# Reshaping a nanobody against a Flavobacteriales response regulator

Target sequence: MPAILNAEQSMVYCVIIEDQPAAAEVIQHILDKNFTDLKVAGIARNSEEGVKLIRSKSPDLVLTDVELPGGSGFDVLNMTSDQFY

Starting nanobody sequence: QVQLQESGGGLVQTGGSLRLSCKASGRFHNLADMAWSRQAPGKQREFVASIDWGDSDTYYSGSVKGRFTVSRDNAKETVYLQMNDLKPEDSAVYYCAAIEDPFFFSPPYIQLYWGRGTQVTVSS

Modelled complex:
């Protein structure tokens, strides 16, 4: 069981960062198989949009493509870590 | 960083077979979920097949079910896609994807990796 999905949590809100909108359906298939009661709160197309979306939606989970136009998923982690820790 | 490398693409006749491989290097763990997708020119990238991290269950899109088989060799950190009875509609760039297993990493961040793709062309 993924660590973020414990028995006490009823709904997990996820933000996806992926520059290819068509890939979101593939990502949704992967998420549905690994998590129960998960909702995608939004999808960002690059790291800058991703940071804004994370701060506005306050998600429980961020799924990010490692290689993004103009940056990386690692940049998103560095810029939003204070939101979670 | 994890790198995914697809291989095995090429030109094949209708009704033929190909086997694609996706080898991971770096931080990839054998418990991560892996999936195949494909994208034809001018079309959306679509899900093809996946294999679960826990019990190795497999999932297929309706368009490939019964013709394609996904498998994984965890010791080699390689996922395979056996494609049989190929049709011109199967022509596409095939991409493998992987996510880190959240059980072994610190949420809330899960990283998604894509390979560079391998071309499959099915001729009449």
């Amino acid at each position: 069981m993924p660590a973020i999905l414990n028995a006490e949590q009823s709904m997990v809100y996820c933000v996806i960062i992926e520059d290819q909108p068509a890939a979101a359906e593939v990502i949704q298939h992967i998420l549905d198989k690994n998590f129960t009661d998960l909702k995608v709160a939004g999808i960002a197309r690059n790291s800058e949009e991703g940071v804004k979306l994370i701060r506005s939606k306050s998600p429980d989970l961020v799924l990010t493509d490692v290689e993004l136009p103009g940056g990386s998923g690692f940049d998103v982690l560095n810029m939003t870590s204070d939101q979670f820790y | 960083q994890v790198q995914l490398q697809e291989s095995g693409g090429g030109l094949v006749q209708t009704g033929g077979s190909l086997r694609l491989s996706c080898k991971a290097s770096g931080r990839f763990h054998n418990l991560a979920d892996m999936a195949w997708s494909r994208q034809a020119p001018g079309k959306q990238r679509e899900f093809v097949a996946s294999i679960d991290w826990g019990d190795s269950d497999t999932y297929y899109s309706g368009s490939v079910k019964g013709r394609f088989t996904v498998s994984r060799d965890n010791a080699k950190e390689t996922v395979y896609l056996q494609m049989n009875d190929l049709k011109p509609e199967d022509s596409a760039v095939y991409y493998c994807a992987a996510i880190e297993d959240p059980f072994f990493f610190s949420p809330p961040y899960i990283q998604l990796y894509w390979g560079r793709g391998t071309q499959v062309t099915v001729s009449s």

The target sequence came from a response regulator transcription factor of a Flavobacteriales bacterium. Its site combined a strand, Leu61 to Asp65, with flanking helices bearing Val26, Ile27, Ile30 and Leu77. The binder's third complementarity-determining loop, CDR3, paired with that strand through backbone hydrogen bonds from Pro108, Ile110 and Leu112, while its framework leaned on the helix around target Val26.

All complexes described here were modelled, and the binding outcomes are predictions drawn from them, not measurements. Numbering runs sequentially along each chain, without an antibody scheme. Each variant mutated the working design, the best binder up to that point.

## 1. Ser50 to Gly, Ile99 to Arg, Phe103 to Leu, Pro107 to Tyr

Ser50 hydrogen-bonded to target Lys33, Ile99 met target Ile30, and Pro107 contacted target Ile4 and Tyr85. Phe103 had no steady partner. These mutations likely made the binder much looser than the working design. No reliable pose emerged. Placing a charge beside nonpolar target Ile30 may have contributed, but no mutation was isolated.

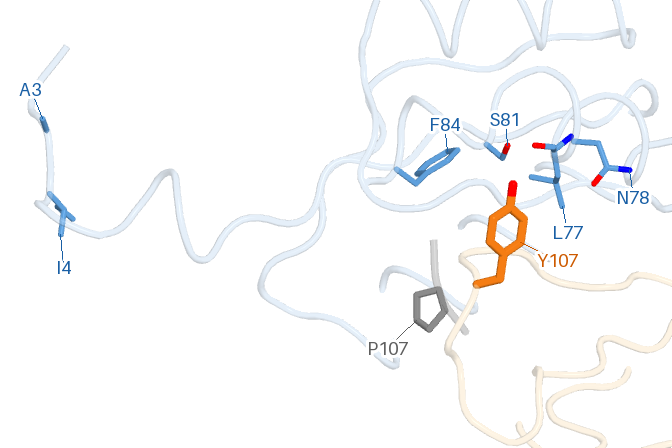
Pro107 to Tyr near target Ile4, Leu77 and Phe84, with the old side chain gray, the new one orange and target residues blue. Here and below, any dashes link polar atoms that lie close in one sampled model; the text goes by what most predictions agree on, which may be fewer bonds.

## 2. Ile110 to Arg, Leu112 to Val

Both residues paired with the target strand, Ile110 resting against target Phe35, Leu61 and Leu63, and Leu112 against target Ile27 and Leu63. The mutations rendered the binder far less potent in predicted binding, and its placement became uncertain. Arginine probably suited this oily patch poorly, and valine may have lacked leucine's reach.

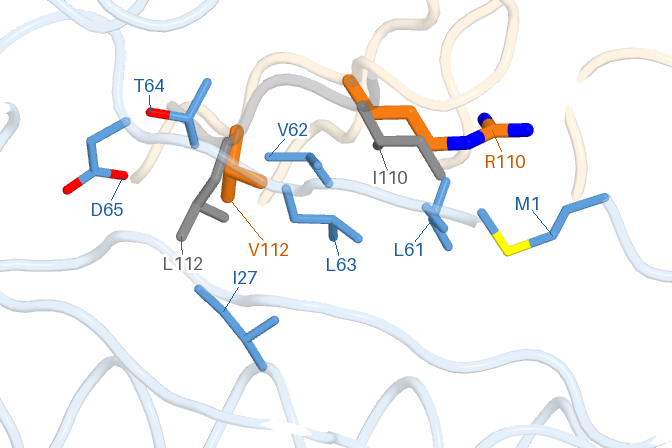
Ile110 to Arg and Leu112 to Val beside target Ile27, Leu61 and Leu63.

## 3. Asp33 to Val, Pro102 to Leu, Pro107 to Arg, Pro108 to Ile

Asp33 hydrogen-bonded to target Asn34, and Pro102 touched target Phe35. Pro107 and Pro108 together contacted target Ile4, Val62, Phe84 and Tyr85. Due to these mutations, the modelled interaction was undermined. No dependable contacts remained to explain why, although replacing three prolines may have altered the loop's shape.

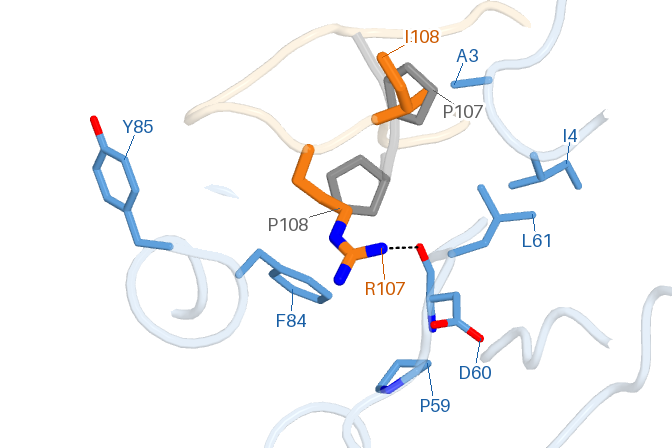
Pro108 to Ile and Pro107 to Arg near target Ile4, Asp60 and Phe84.

## 4. Trp53 to Lys, Ile110 to Pro

Trp53 made no lasting contact, whereas Ile110 formed backbone hydrogen bonds with target Val62 and Thr64. The binder bearing both mutations was predicted to stick far worse than the working design. Its pose was unresolved. Proline has no backbone amide hydrogen to donate, so it plausibly interrupted strand pairing, though Lys53 may also have mattered.

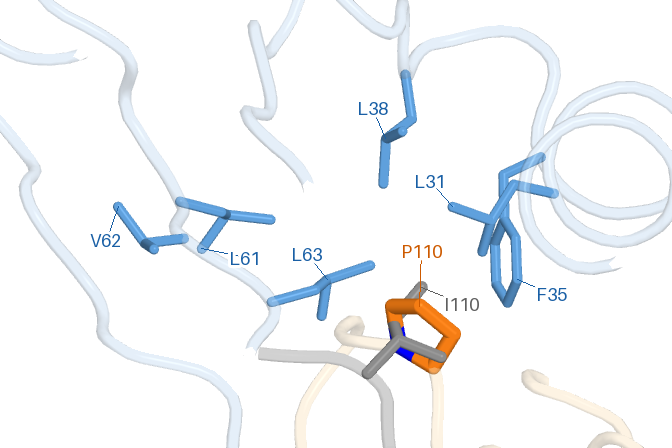
Ile110 to Pro beside target Phe35, Leu61, Val62 and Leu63.

## 5. Tyr109 to Lys

Tyr109 lay against target Val62, Leu77 and Phe84 and hydrogen-bonded to target Thr80. With lysine introduced, the computed affinity fell sharply, leaving no trustworthy pose. A flexible, charged chain was probably a poor substitute for a broad ring among these nonpolar neighbours.

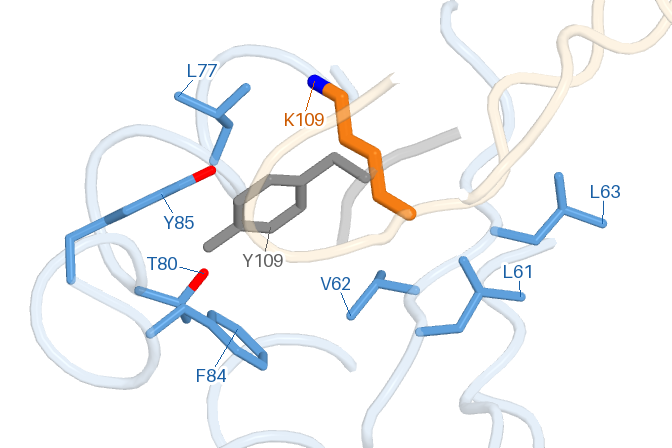
Tyr109 to Lys, laid onto the earlier pose, near target Val62, Leu77, Thr80 and Phe84.

## 6. Tyr109 to Pro, Tyr113 to Ser

Tyr109 bridged target Val62 and Leu77, and Tyr113 touched target Val66. Replacing both likely made the binder much looser. It could not be placed with confidence. The loss of two aromatic surfaces was a plausible cause, as was a proline within the paired strand.

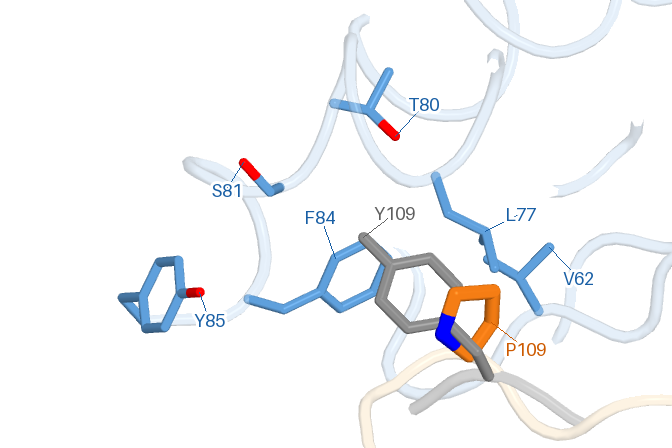
Tyr109 to Pro near target Val62, Leu77 and Thr80.

## 7. Asp52 to Pro, Phe103 to Ile, Pro107 to Gly, Tyr109 to Gly

Asp52 grazed target Lys33, and Phe103 lacked a steady contact. Pro107 met target Ile4 and Tyr85, while Tyr109 lay against target Val62 and Leu77. The mutations rendered the binder less potent in predicted binding, with no settled pose. The glycines may have both removed packing and slackened the loop.

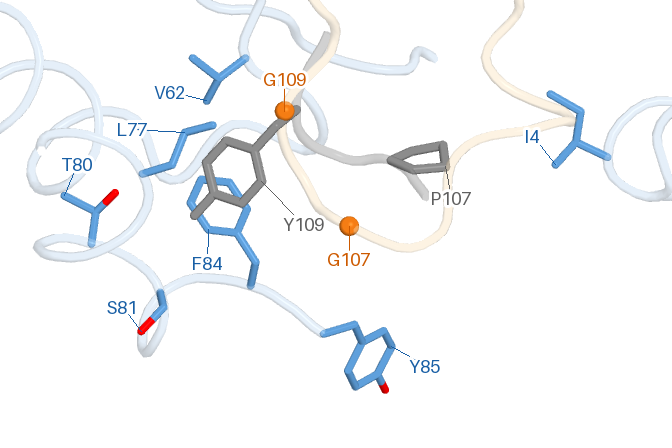
Tyr109 to Gly and Pro107 to Gly near target Ile4, Val62 and Leu77.

## 8. Ser50 to Met, Tyr59 to Met, Ile110 to Thr, Tyr113 to Thr

Ser50 and Tyr59 contacted target Lys33, Ile110 occupied the patch around target Leu63, and Tyr113 met target Val66. Due to these mutations, the predicted interaction was undermined. The new contacts were uncertain. Threonine kept isoleucine's branching but brought a hydroxyl into nonpolar surroundings, one of several possible costs.

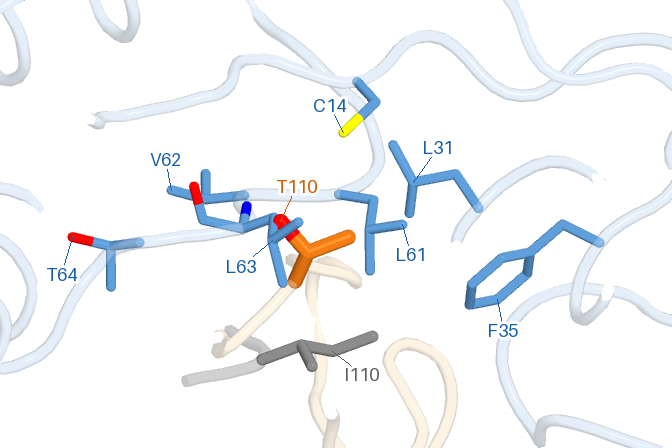
Ile110 to Thr, laid onto the earlier pose, beside target Phe35, Leu61 and Leu63.

## 9. Ser50 to Arg, Ile99 to Val, Pro108 to Ser, Leu112 to Val

Ser50 bonded to target Lys33, Ile99 touched target Ile30, and Pro108 and Leu112 paired with the target strand. The binder bearing these mutations was expected to stick far worse than the working design. No clear pose formed. Arginine may have repelled target Lys33, while the other mutations trimmed nonpolar surface.

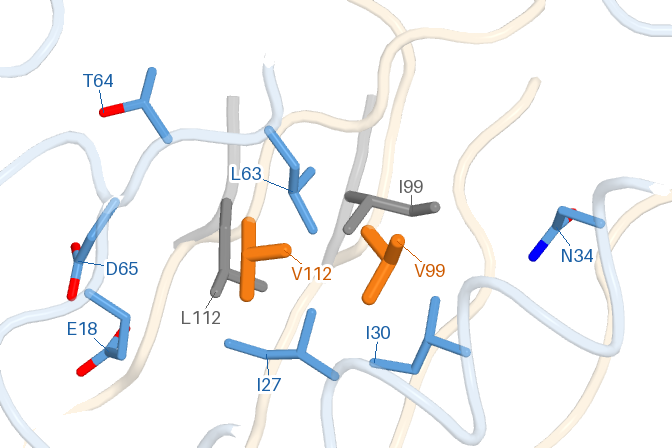
Leu112 to Val and Ile99 to Val, laid onto the earlier pose, near target Ile27, Ile30 and Leu63.

## 10. Tyr59 to Trp, Ile110 to Tyr

Tyr59 rested on target Lys33, and Ile110 on target Phe35, Leu61 and Leu63. With the larger aromatics introduced, predicted affinity held about steady, and neither was kept.

The binder adopted a different pose, with Trp59 against target His29. Tyr110 reached target Ile27 and Leu63, hydrogen-bonded to target Glu18 and nearby backbone, and stayed paired with target Thr64. Finding partners for its hydroxyl may have offset the lost contacts.

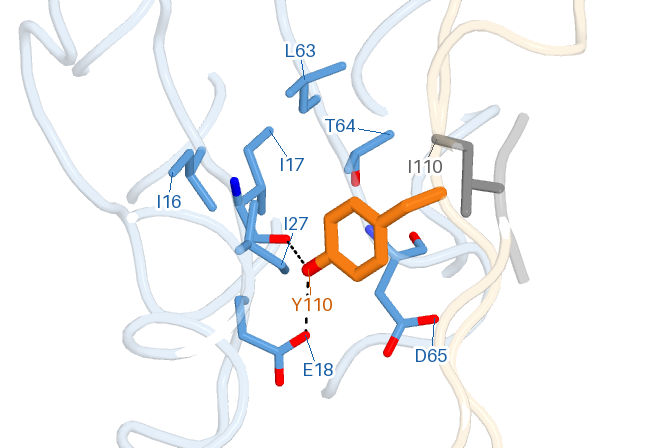
Ile110 to Tyr, with the old binder laid onto the new pose, near target Ile17, Glu18, Ile27 and Asp65.

## 11. Trp53 to Ser, Tyr109 to Trp

Trp53 had no regular partner, while Tyr109 contacted target Val62, Leu77, Thr80 and Phe84. The pair of mutations likely made the binder much looser. Without a credible pose, the cause stayed open: Trp53 might have supported the binder's loops, or the larger ring might have fitted poorly in this version of CDR3.

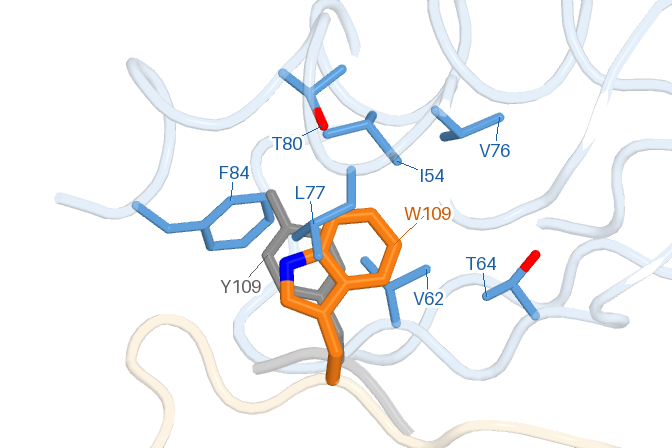
Tyr109 to Trp near target Ile54, Val62, Val76 and Leu77.

## 12. Ile110 to Ser

Ile110 nestled among target Phe35, Leu61 and Leu63. Serine rendered the binder less potent in predicted binding, and the pose became doubtful. Because serine can still form backbone hydrogen bonds, this single mutation suggested that the position also needed a substantial nonpolar surface.

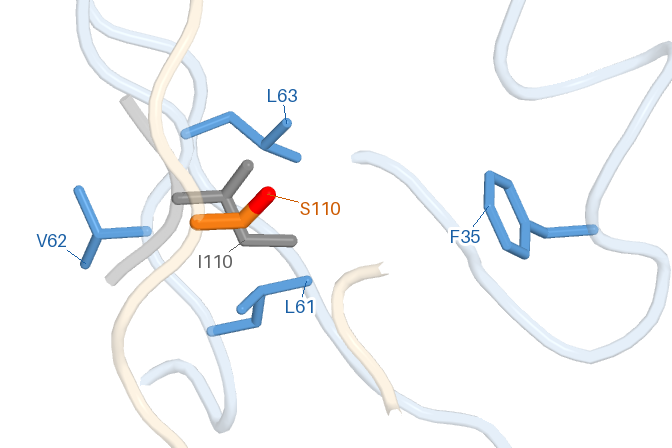
Ile110 to Ser beside target Phe35, Leu61 and Leu63.

## 13. Gln111 to Leu

Gln111 lay against target Val66. Due to this mutation, the predicted interaction was greatly reinforced, and the variant became the working design.

Leu111 retained that contact and added target Phe74, probably suiting these nonpolar partners better than a polar amide had. The pose shifted too. Binder His29, Phe104 and Phe105 reached target Phe74, Ile4 and Leu77, respectively, while binder Asp33, Ala35 and Gln44 lost their earlier contacts.

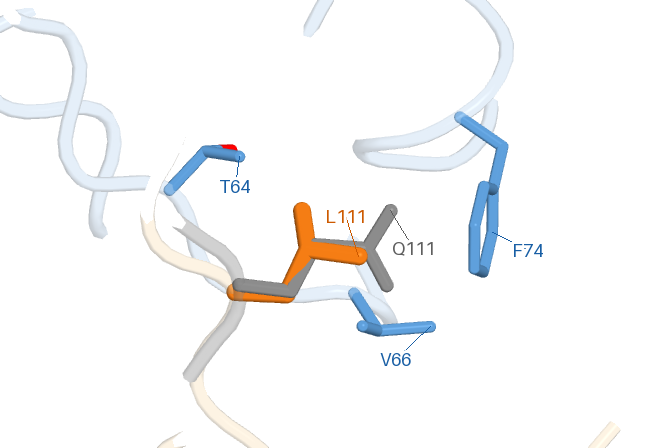
Gln111 to Leu beside target Thr64, Val66 and Phe74.

## 14. Pro102 to Leu, Tyr109 to Trp

Pro102 now touched target Met1 and Pro2, while Tyr109 met target Val62, Val76 and Leu77 and bonded to Thr80. The binder bearing both mutations was predicted to stick better than the working design, and replaced it.

Trp109 kept those nonpolar partners, added target Ile54 and Thr64, and hydrogen-bonded to target Ser81. Leu102 only brushed target Phe74 and Leu77. The larger ring may have filled the space more fully, though neither mutation was isolated. Given variant 11, tryptophan's effect either depended on its surroundings or had been masked by losing Trp53.

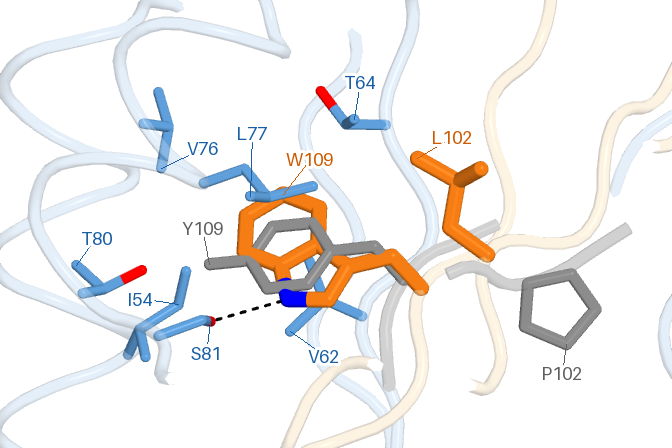
Tyr109 to Trp and Pro102 to Leu near target Ile54, Val62, Leu77 and Ser81.

## 15. Tyr59 to Arg, Ile99 to Leu, Pro108 to Glu, Leu111 to Ile

Tyr59 touched target His29 and Lys33, and Ile99 target Ile30. Pro108 met target Leu5 and Val62, and Leu111 target Val66 and Phe74. With these mutations introduced, computed affinity held roughly steady, so the working design stayed.

Leu99 and Ile111 kept the same partners, and Arg59 retained target Lys33. Glu108 touched target Leu61 and added a backbone bond to target Asp60, but binder Ser50 lost its bond to target His29. Gains and losses may have cancelled.

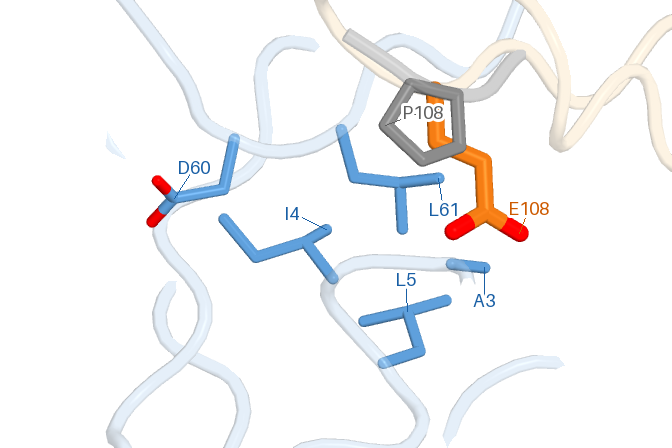
Pro108 to Glu near target Leu5, Asp60 and Leu61.

## 16. Asp33 to Tyr, Ile99 to Val, Phe103 to Val, Pro107 to Phe

Asp33 formed a salt bridge with target Lys33, and Ile99 met target Ile30. Phe103 touched target Met1 and Pro2, and Pro107 target Asp60. The mutations likely made the binder neither tighter nor looser, and were not carried forward.

Phe107 spread across target Pro59 to Val62 and Phe84, Tyr33 and Val99 met target Ile30, and Val103 met target Ile4. This packing perhaps only compensated for losing the salt bridge and contacts from binder Phe105 and Leu111.

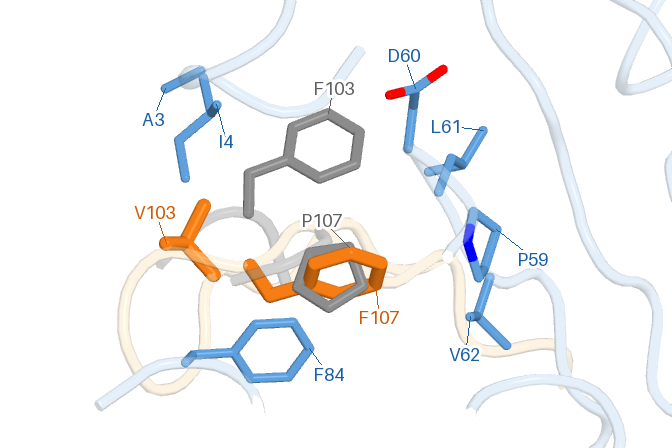
Pro107 to Phe and Phe103 to Val near target Ile4, Pro59, Asp60 and Phe84.

## 17. Phe104 to Ala, Phe105 to Gly, Pro107 to Arg, Pro108 to Leu

Phe104 skimmed the target's C-terminal tail, and Phe105 touched target Leu77, Ser81 and Gln83. Pro107 met target Asp60, and Pro108 target Leu5 and Val62. The mutations rendered the binder more potent in predicted binding, and all were kept.

Leu108 lay among target Pro2, Leu5, Phe35 and Leu61, with backbone bonds to target Asp60 and Val62. Arg107 hydrogen-bonded to the backbone of target Pro59 and Thr80. Ala104 met target Leu77, Gly105 made little contact, and binder Leu112 lost target Ile27. Replacing Pro108 freed an amide hydrogen and probably extended strand pairing, but Glu108 had made the same bonds without a net gain. The side chains and loop shape therefore likely mattered together.

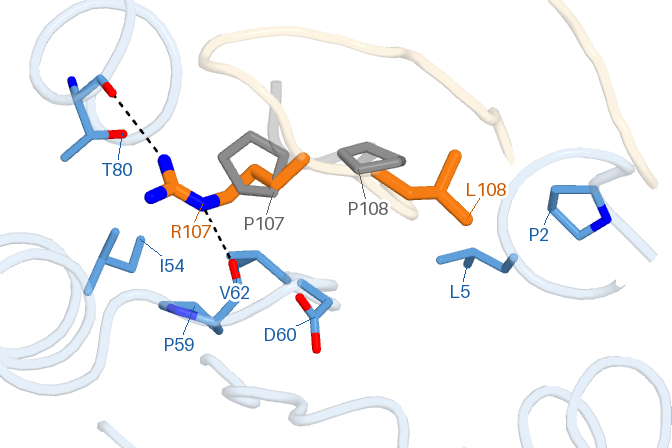
Pro108 to Leu and Pro107 to Arg near target Leu5, Pro59, Asp60 and Thr80.

## The final design and what the target wants

Variant 17 was the best overall, with far better predicted binding than the starting nanobody. It combined Leu102, Ala104, Gly105, Arg107, Leu108, Trp109 and Leu111.

Final sequence: QVQLQESGGGLVQTGGSLRLSCKASGRFHNLADMAWSRQAPGKQREFVASIDWGDSDTYYSGSVKGRFTVSRDNAKETVYLQMNDLKPEDSAVYYCAAIEDLFAGSRLWILLYWGRGTQVTVSS

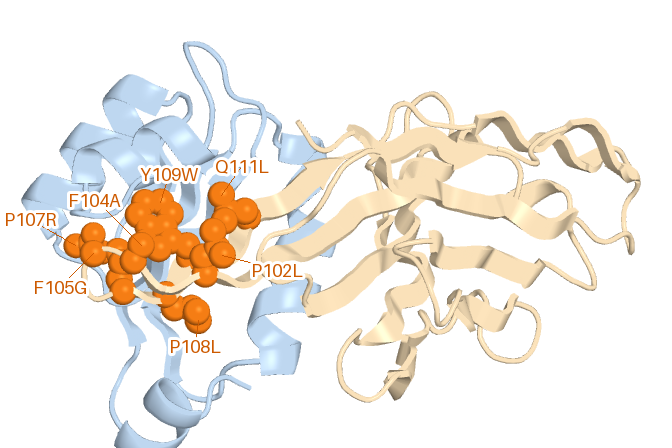
The final complex, with the target pale blue, the binder pale orange and side chains that differ from the start as orange spheres.

The predictions favored a CDR3 that paired with the target strand through binder positions 108, 110 and 112 and carried nonpolar side chains on both faces. On one face, they favored an aromatic ring at 109 against target Val62 and Leu77, and an aliphatic residue at 111 against target Val66 and Phe74. Gln111 to Leu was the only gain traced to a single mutation. On the other face, Leu108 and Ile110 covered target Phe35 and Leu61, while Tyr110 was tolerated in a different pose.

Around this core, the favored design kept Leu112, an aliphatic residue at 99 against target Ile30, and Asp33 and Asp52 in salt bridges with target Lys33, while Arg107 bonded to the target's backbone. The predictions argued against lysine at 109 and serine at 110. Less directly, because other mutations accompanied them, they also argued against proline at either position, glycine at 109, arginine or threonine at 110, and valine at 112.